Scientist: The target is a DUF3775 domain-containing protein from Thioalkalivibrio.

Target sequence: MPEPSNLLQVNPDIIQRLVDLARQIDSQEFTGIPEDPEVQAGSAEVVALTEQEFDSTADEFRSIINDLDPEQQQQVVALFRLGRGDYAFEEWEDALAEAREDWNVNTADYLLGHPMLSDSLTSGMILHGYSVE

Starting minibinder: QNSKGKTYKVSRKDFRKYKPKDDEDNYYNYMRLTLPKSISKKQAKIVKEKIKKKMIAIKKIELEEDKDNYYIYAKFV

The two are predicted to dock like this:
């Protein structure tokens, strides 16, 4: 049985890898804060920095996105917005049109700048008619 | 890890979807992070600034509080 006519121009295995990387990114701690009230009173301006500034997972995510052509990147953004809830599944062409209209060279960083990136991509893929593992 | 001990940990998974009263038509791009009052307001402000730097897709970010918690509200593009 062939898939529905709105096939992605991006190999679904590539999207799955992006989802897997995004899961790792979404789980990363980016700051830690002392909870001890006595520490807070004596050093209230100090915040322990536990975030990772050099992130090979994010670098791989960027590399994958940057290797796609602009039209493919626009589809990934449209999938993300579909999964976030900006659009109903029948509004795929509207999601693509918005992604094309605001596309720029910083697509990877736009995506990485969101929480729940993995969940949004997963939901978008499912709504668009693809399996996500 | 996030509720007791010497350090409160914050990650991307701590954000929750949030429906703002003032922008109900676009609620799908708002998130809220809840921080306990065991940290100071100065520390909550530092967390807000780190979120703003780390998450470049933020269009609007605000820090509020009530008697029990601090709340960081972020609208994403």

Every structure and binding effect we discuss is a computational prediction, not a measurement.

Would Q1→N/A57→R bind the target more weakly than our reference, the starting design, or more strongly?

Colleague: More weakly, the predictions say. Binder Q1 has no steady contact, while the loop residue A57 nestles against target G113 and H114. The variant cannot be placed reliably on the target. Arginine may be too bulky for that spot, though the two substitutions are not separated.

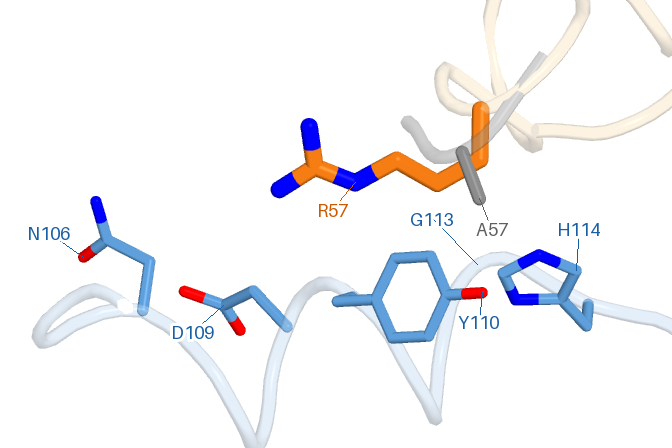
A57→R near target G113 and H114, with the old side chain gray, the new one orange and target residues blue. The close-ups each come from a single predicted structure, whose polar contacts are dashed; the text follows the consensus of the predictions, so the two can differ.

Scientist: Is binding enhanced by I39→V/S40→F?

Colleague: No, it is predicted to be diminished. In this binder loop, I39 touches target I33, and the backbone of S40 hydrogen-bonds to target Q40. Neither replacement keeps a steady contact. Valine may be too short, or phenylalanine may displace the loop.

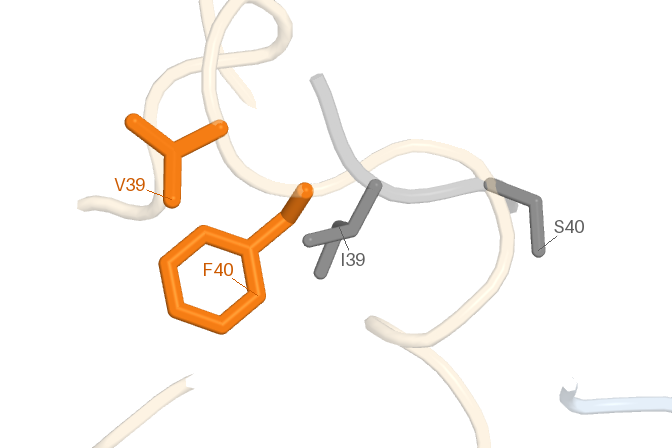
I39→V/S40→F, with the old binder laid onto the new pose and no target residue close enough to draw.

Scientist: Which direction does affinity move with K13→E/A57→L?

Colleague: Sharply downward in the predictions. Binder K13, in a loop, makes a backbone hydrogen bond with target D26 and touches S27. The variant's placement is too uncertain to read new contacts. Glutamate could repel target D26, and a larger residue at binder position 57 again accompanies a loss, so crowding is also plausible.

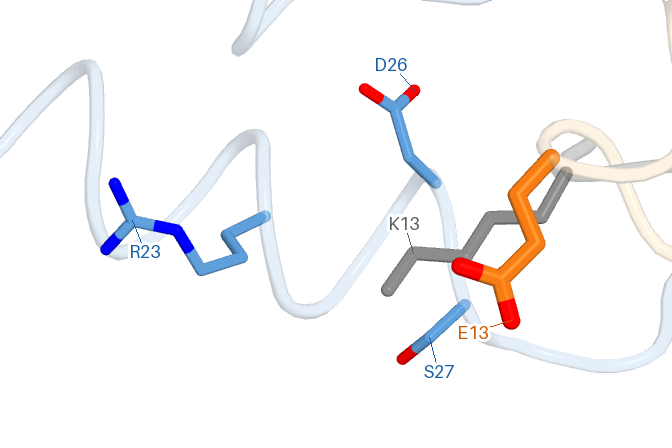
K13→E beside target R23, D26 and S27.

Scientist: Is V10→I/Y28→S favourable or unfavourable for binding?

Colleague: Favourable, as modelled, and this candidate becomes the reference. In the binder's first strand, I10 keeps valine's backbone hydrogen bonds with target F30 and T31 and also reaches I33. Binder Y28, in a loop, rests against target G85 and D86, whereas serine touches R84 and G85 and hydrogen-bonds to D86. Binder N26 also gains a bond to that aspartate's backbone. The smaller residue may let the loop settle closer.

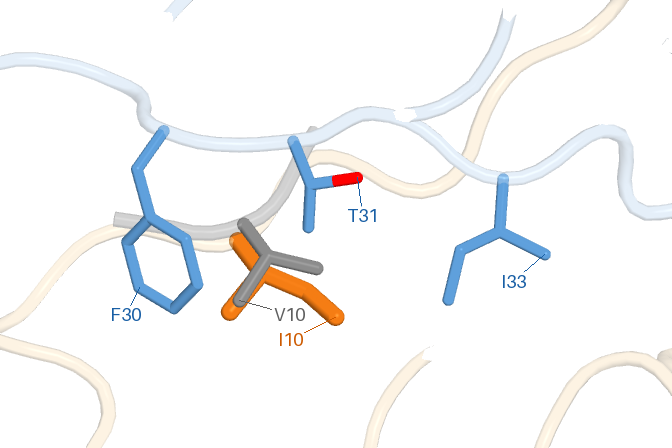
V10→I with target F30, T31 and I33.

Scientist: Would I10→K/M55→D bind more weakly or more strongly than the new reference?

Colleague: More weakly, most likely, going by the predictions. Lysine keeps the strand's backbone bonds but loses target I33. Binder M55, in a loop, covers target G113, H114 and P115, while aspartate reaches only G113. Salt bridges appear from binder K9 and R12 to target E29 and D26, but apparently cannot offset trading nonpolar contact for charges.

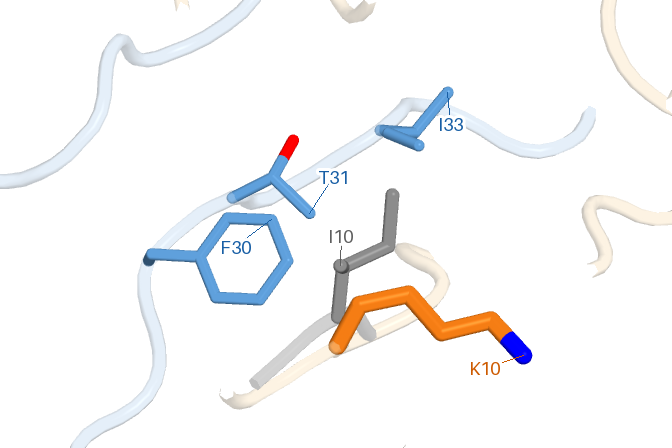
I10→K with target F30, T31 and I33.

Scientist: Does N26→T/K50→E enhance binding?

Colleague: No, computed binding is diminished. Binder N26 hydrogen-bonds to the backbone of target G85 and D86, and K50, in the binder's helix, leans on target F30. Both replacements disengage, and binder S28 loses its contacts too. The neighbouring binder residues Y27 and N29 make new ones, which suggests a rearranged loop. Glutamate may also suit this acidic target poorly.

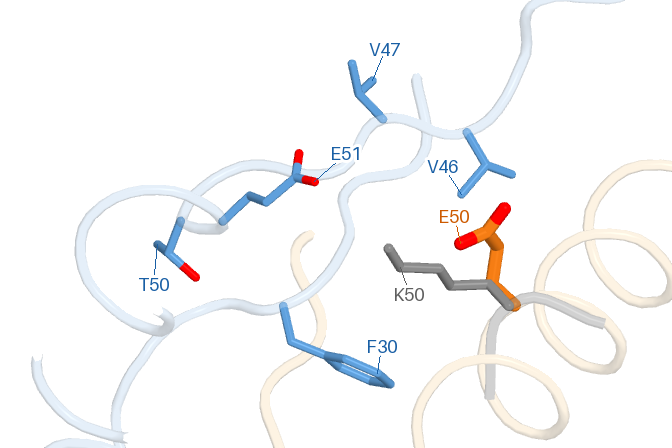
K50→E near target F30, V47 and E51.

Scientist: Which way does affinity go with I10→V alone?

Colleague: Nowhere; predicted affinity stays about level, and the reference keeps I10. Valine gives up target I33 but retains the backbone bonds and contacts with F30 and T31. This suggests that Y28→S supplied most of the earlier gain.

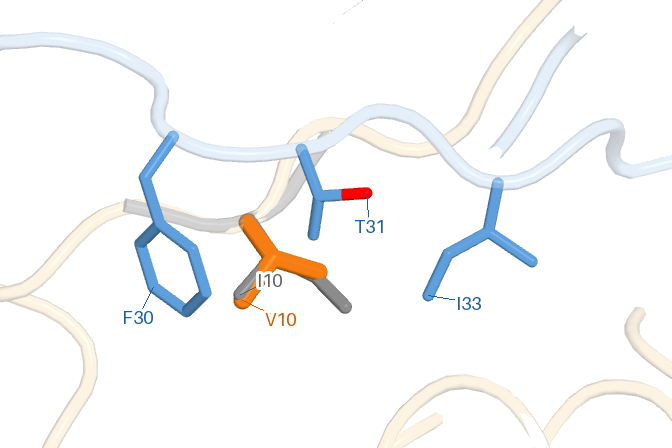
I10→V with target F30, T31 and I33.

Scientist: Is R12→E favourable or unfavourable?

Colleague: Unfavourable for predicted binding. From its loop, binder R12 touches target I25, D26 and P115 and hydrogen-bonds to the backbone of L112 and H114. Glutamate loses those bonds and brings a negative charge close to target D26. Arginine probably fits because it donates hydrogen bonds to backbone carbonyls, which glutamate cannot do.

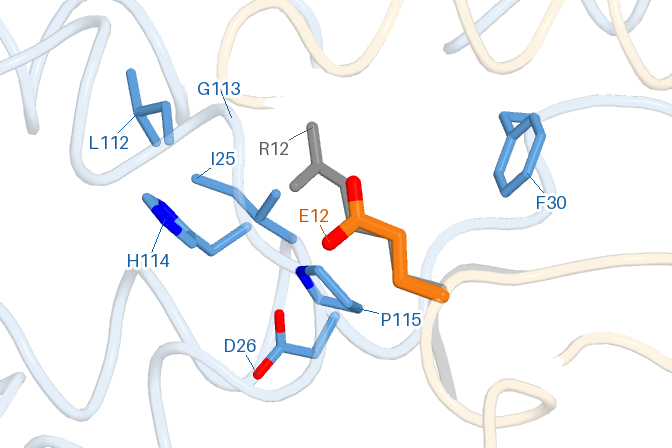
R12→E among target I25, D26, L112, H114 and P115.

Scientist: Would F15→L/N29→P bind more weakly or more strongly?

Colleague: Far more weakly, by prediction. At binder loop position 15, leucine still touches target P115, as phenylalanine does. Proline loses binder N29's contact with target R84. Binder S28 also leaves that arginine, N26 loses its bond to target D86, and R12 slips off target P115. Proline's rigid backbone may distort the loop, although leucine could share responsibility.

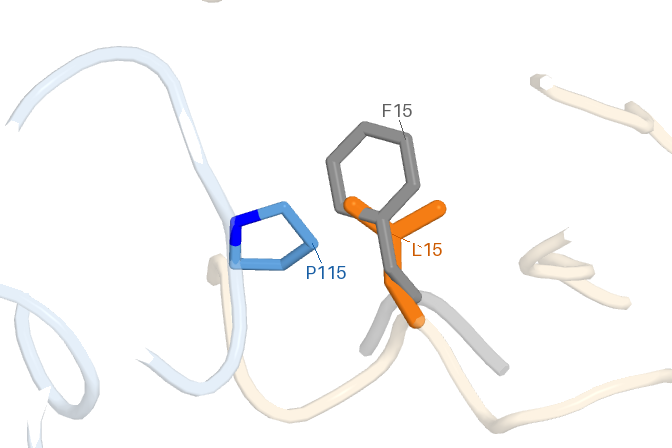
F15→L against target P115.

Scientist: Is binding enhanced by V77→A?

Colleague: Yes, it is predicted to be enhanced, and this becomes the reference. The binder's last residue keeps its backbone hydrogen bonds to target R84, Y110 and H114, while giving up valine's contact with Y110. Elsewhere, binder K50 now touches target E51. The contacts do not clearly explain the gain; perhaps a smaller side chain seats the terminus more easily.

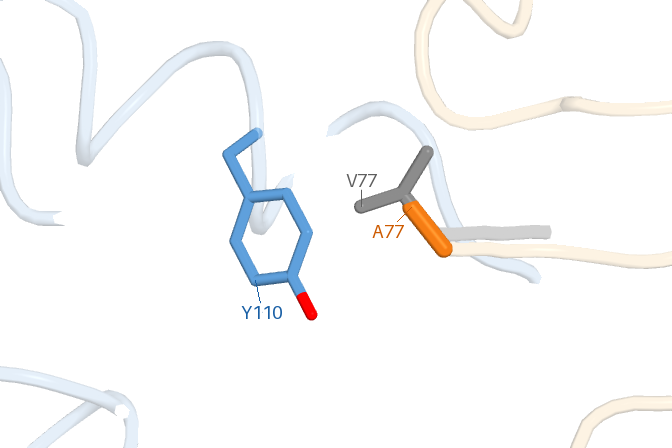
V77→A beside target Y110.

Scientist: Which direction does affinity take with K17→P/N26→R?

Colleague: Steeply downward, as computed. Binder K17, in a loop, hydrogen-bonds to the backbone of target R84 and touches M116; proline keeps only the latter contact. Arginine loses binder N26's bonds to target G85 and D86, and binder S28 disengages. That also happens with threonine at 26, so asparagine may organize this loop, though it is never changed alone.

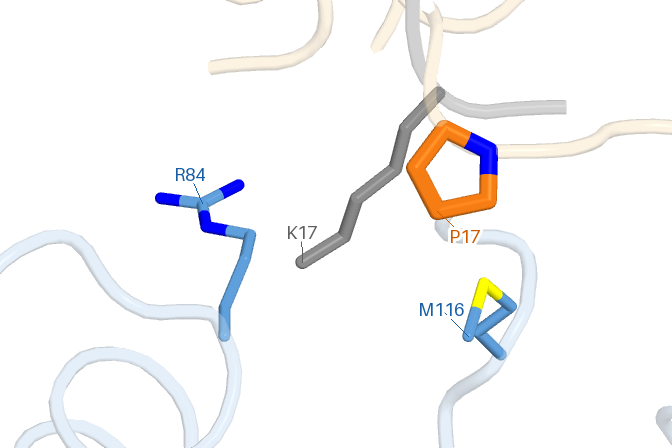
K17→P near target R84 and M116.

Scientist: Is K6→N/K54→F favourable or unfavourable?

Colleague: Neither; it looks neutral in the predictions, so the reference stays. Binder loop position 6 bonds to target E35 through the backbone, which asparagine preserves. In the binder's helix, phenylalanine keeps K54's contact with target F30 and adds target F54. However, binder T7 leaves target I33 and binder K50 leaves target E51, so gains and losses may cancel.

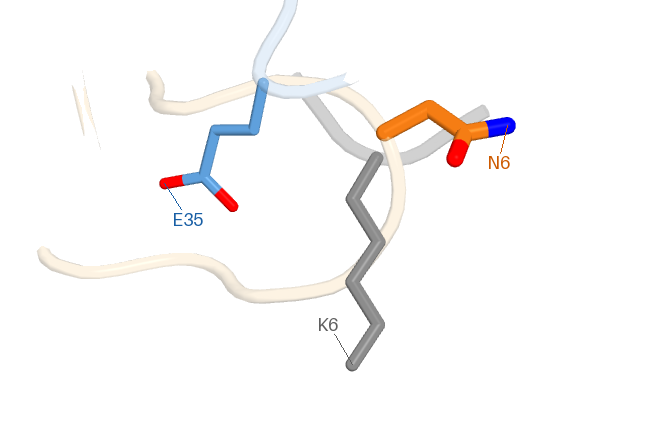
K6→N beside target E35.

Scientist: Would K42→E bind more weakly or more strongly?

Colleague: Probably neither; predicted binding is roughly equal, and we keep K42. Neither side chain at this binder helix position has a steady target contact here, which likely explains why reversing the charge matters so little.

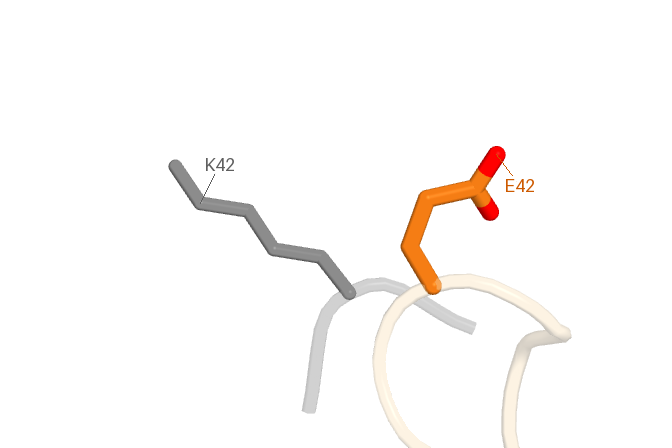
K42→E, with no target residue close enough to draw.

Scientist: Does K13→N/K50→H enhance binding?

Colleague: Yes, modelled binding is enhanced, and both substitutions enter the reference. Asparagine gives up lysine's contacts with target S27, but keeps the backbone bond with D26 and adds a side-chain bond to that residue's backbone. Histidine trades target E51 for F30, T31 and L49, and hydrogen-bonds to the backbone of F30. Its ring plausibly suits a patch offering both nonpolar surface and a polar partner. Binder R12 and Q43 also gain bonds to the backbone of target D26 and V46, respectively. Neither substitution can be credited alone.

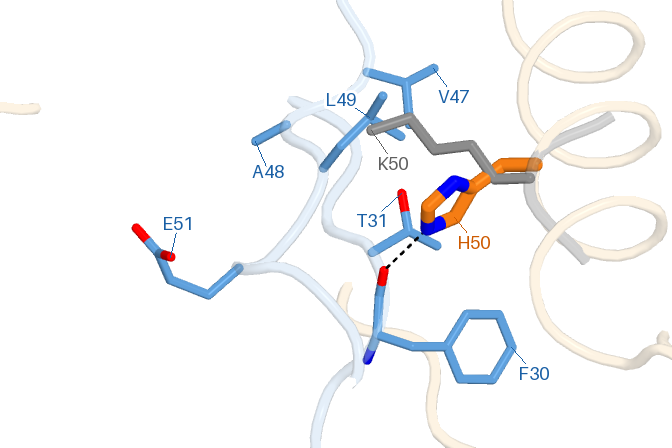
K50→H among target F30, T31, L49 and E51.

Scientist: Where does affinity move with S11→T?

Colleague: It stays put in the predictions, and S11 remains. Threonine keeps this binder loop residue's contact with target S27 and adds Q28, while binder S28 gains a bond to the backbone of target D86. The extra contacts bring no evident benefit.

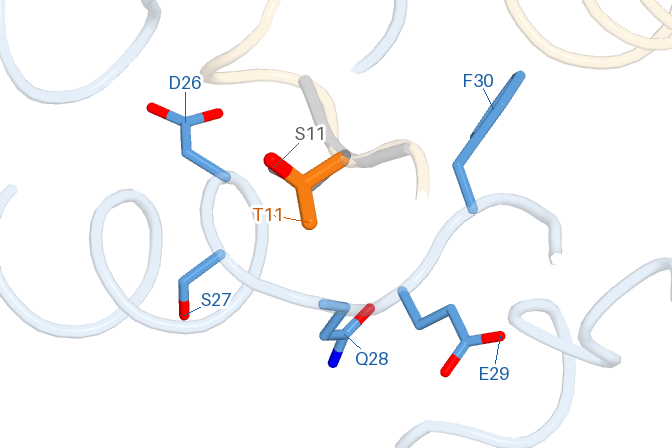
S11→T near target S27 and Q28.

Scientist: Is K6→R/M31→Q favourable or unfavourable?

Colleague: Unfavourable, as computed. Arginine preserves the backbone bond with target E35. In the binder's second strand, M31 touches target P115 and M116, but glutamine reaches only P115. Binder K54 also loses target F30. Putting a polar amide against that nonpolar pair is the likelier cause, though it is not isolated.

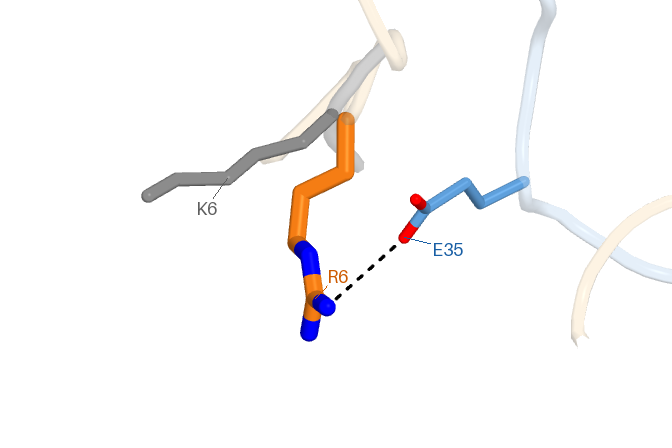
K6→R beside target E35.

Scientist: Would Y8→F/V47→A bind more weakly or more strongly?

Colleague: More weakly, according to the predictions. Y8, in the binder's first strand, touches target I33 and E35 and shares a backbone hydrogen bond with I33. Phenylalanine keeps only the nonpolar contact with I33. Binder V47, in the helix, meets target I33 and V47, whereas alanine just grazes I33. Binder Q43 also loses target V46 and V47. Both strand and helix seem to loosen around target I33.

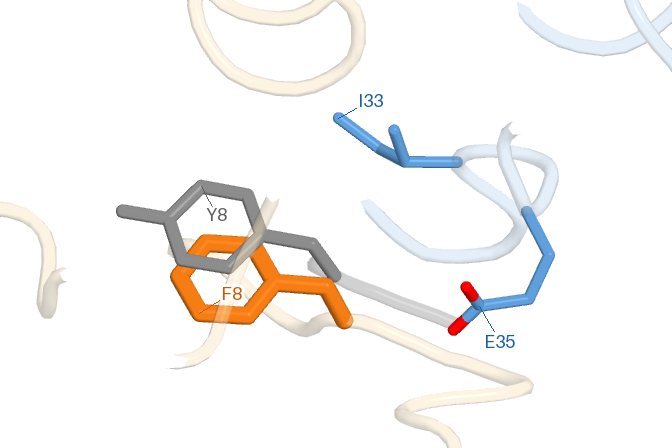
Y8→F beside target I33 and E35.

Scientist: Which design comes out best overall?

Colleague: The one carrying V10→I/K13→N/Y28→S/K50→H/V77→A. It is predicted to bind far better than the start, with a confidently modelled interface.

Its sequence is: QNSKGKTYKISRNDFRKYKPKDDEDNYSNYMRLTLPKSISKKQAKIVKEHIKKKMIAIKKIELEEDKDNYYIYAKFA

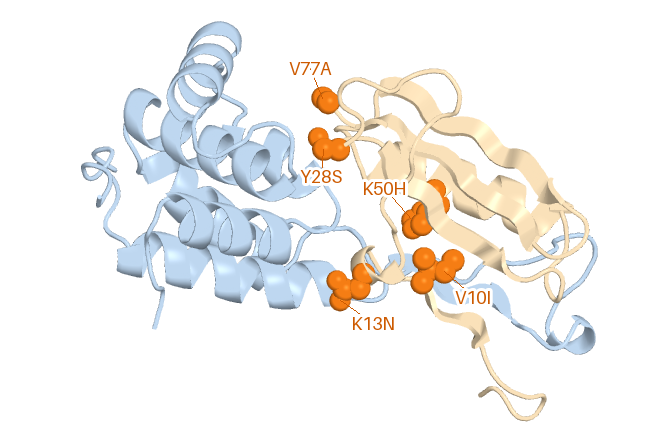
The whole final complex, with the target pale blue, the binder pale orange and side chains that differ from the start as orange spheres.

Scientist: What does this target want from a binder?

Colleague: The predictions favour a binder strand that pairs with the backbone of target F30 to I33, with tyrosine at binder position 8 and valine or isoleucine at 10. Binder I39 and V47 add nonpolar cover for target I33, and H50 lies against target F30. Binder R12 has the clearest individual support, reaching the backbone of target L112 and H114, while N13 bonds to target D26.

Around target G113 to M116, they favour nonpolar side chains: binder F15, M31, M55 and a small A57. Near target R84 to D86, they favour compact polar residues, binder N26 and S28, along with alanine at the binder's end.

They argue against acidic residues near target D26, bulk at binder 57, polar replacements for the two methionines, and proline at binder 17 or 29. Most of these preferences come from paired substitutions, so their individual weights remain uncertain.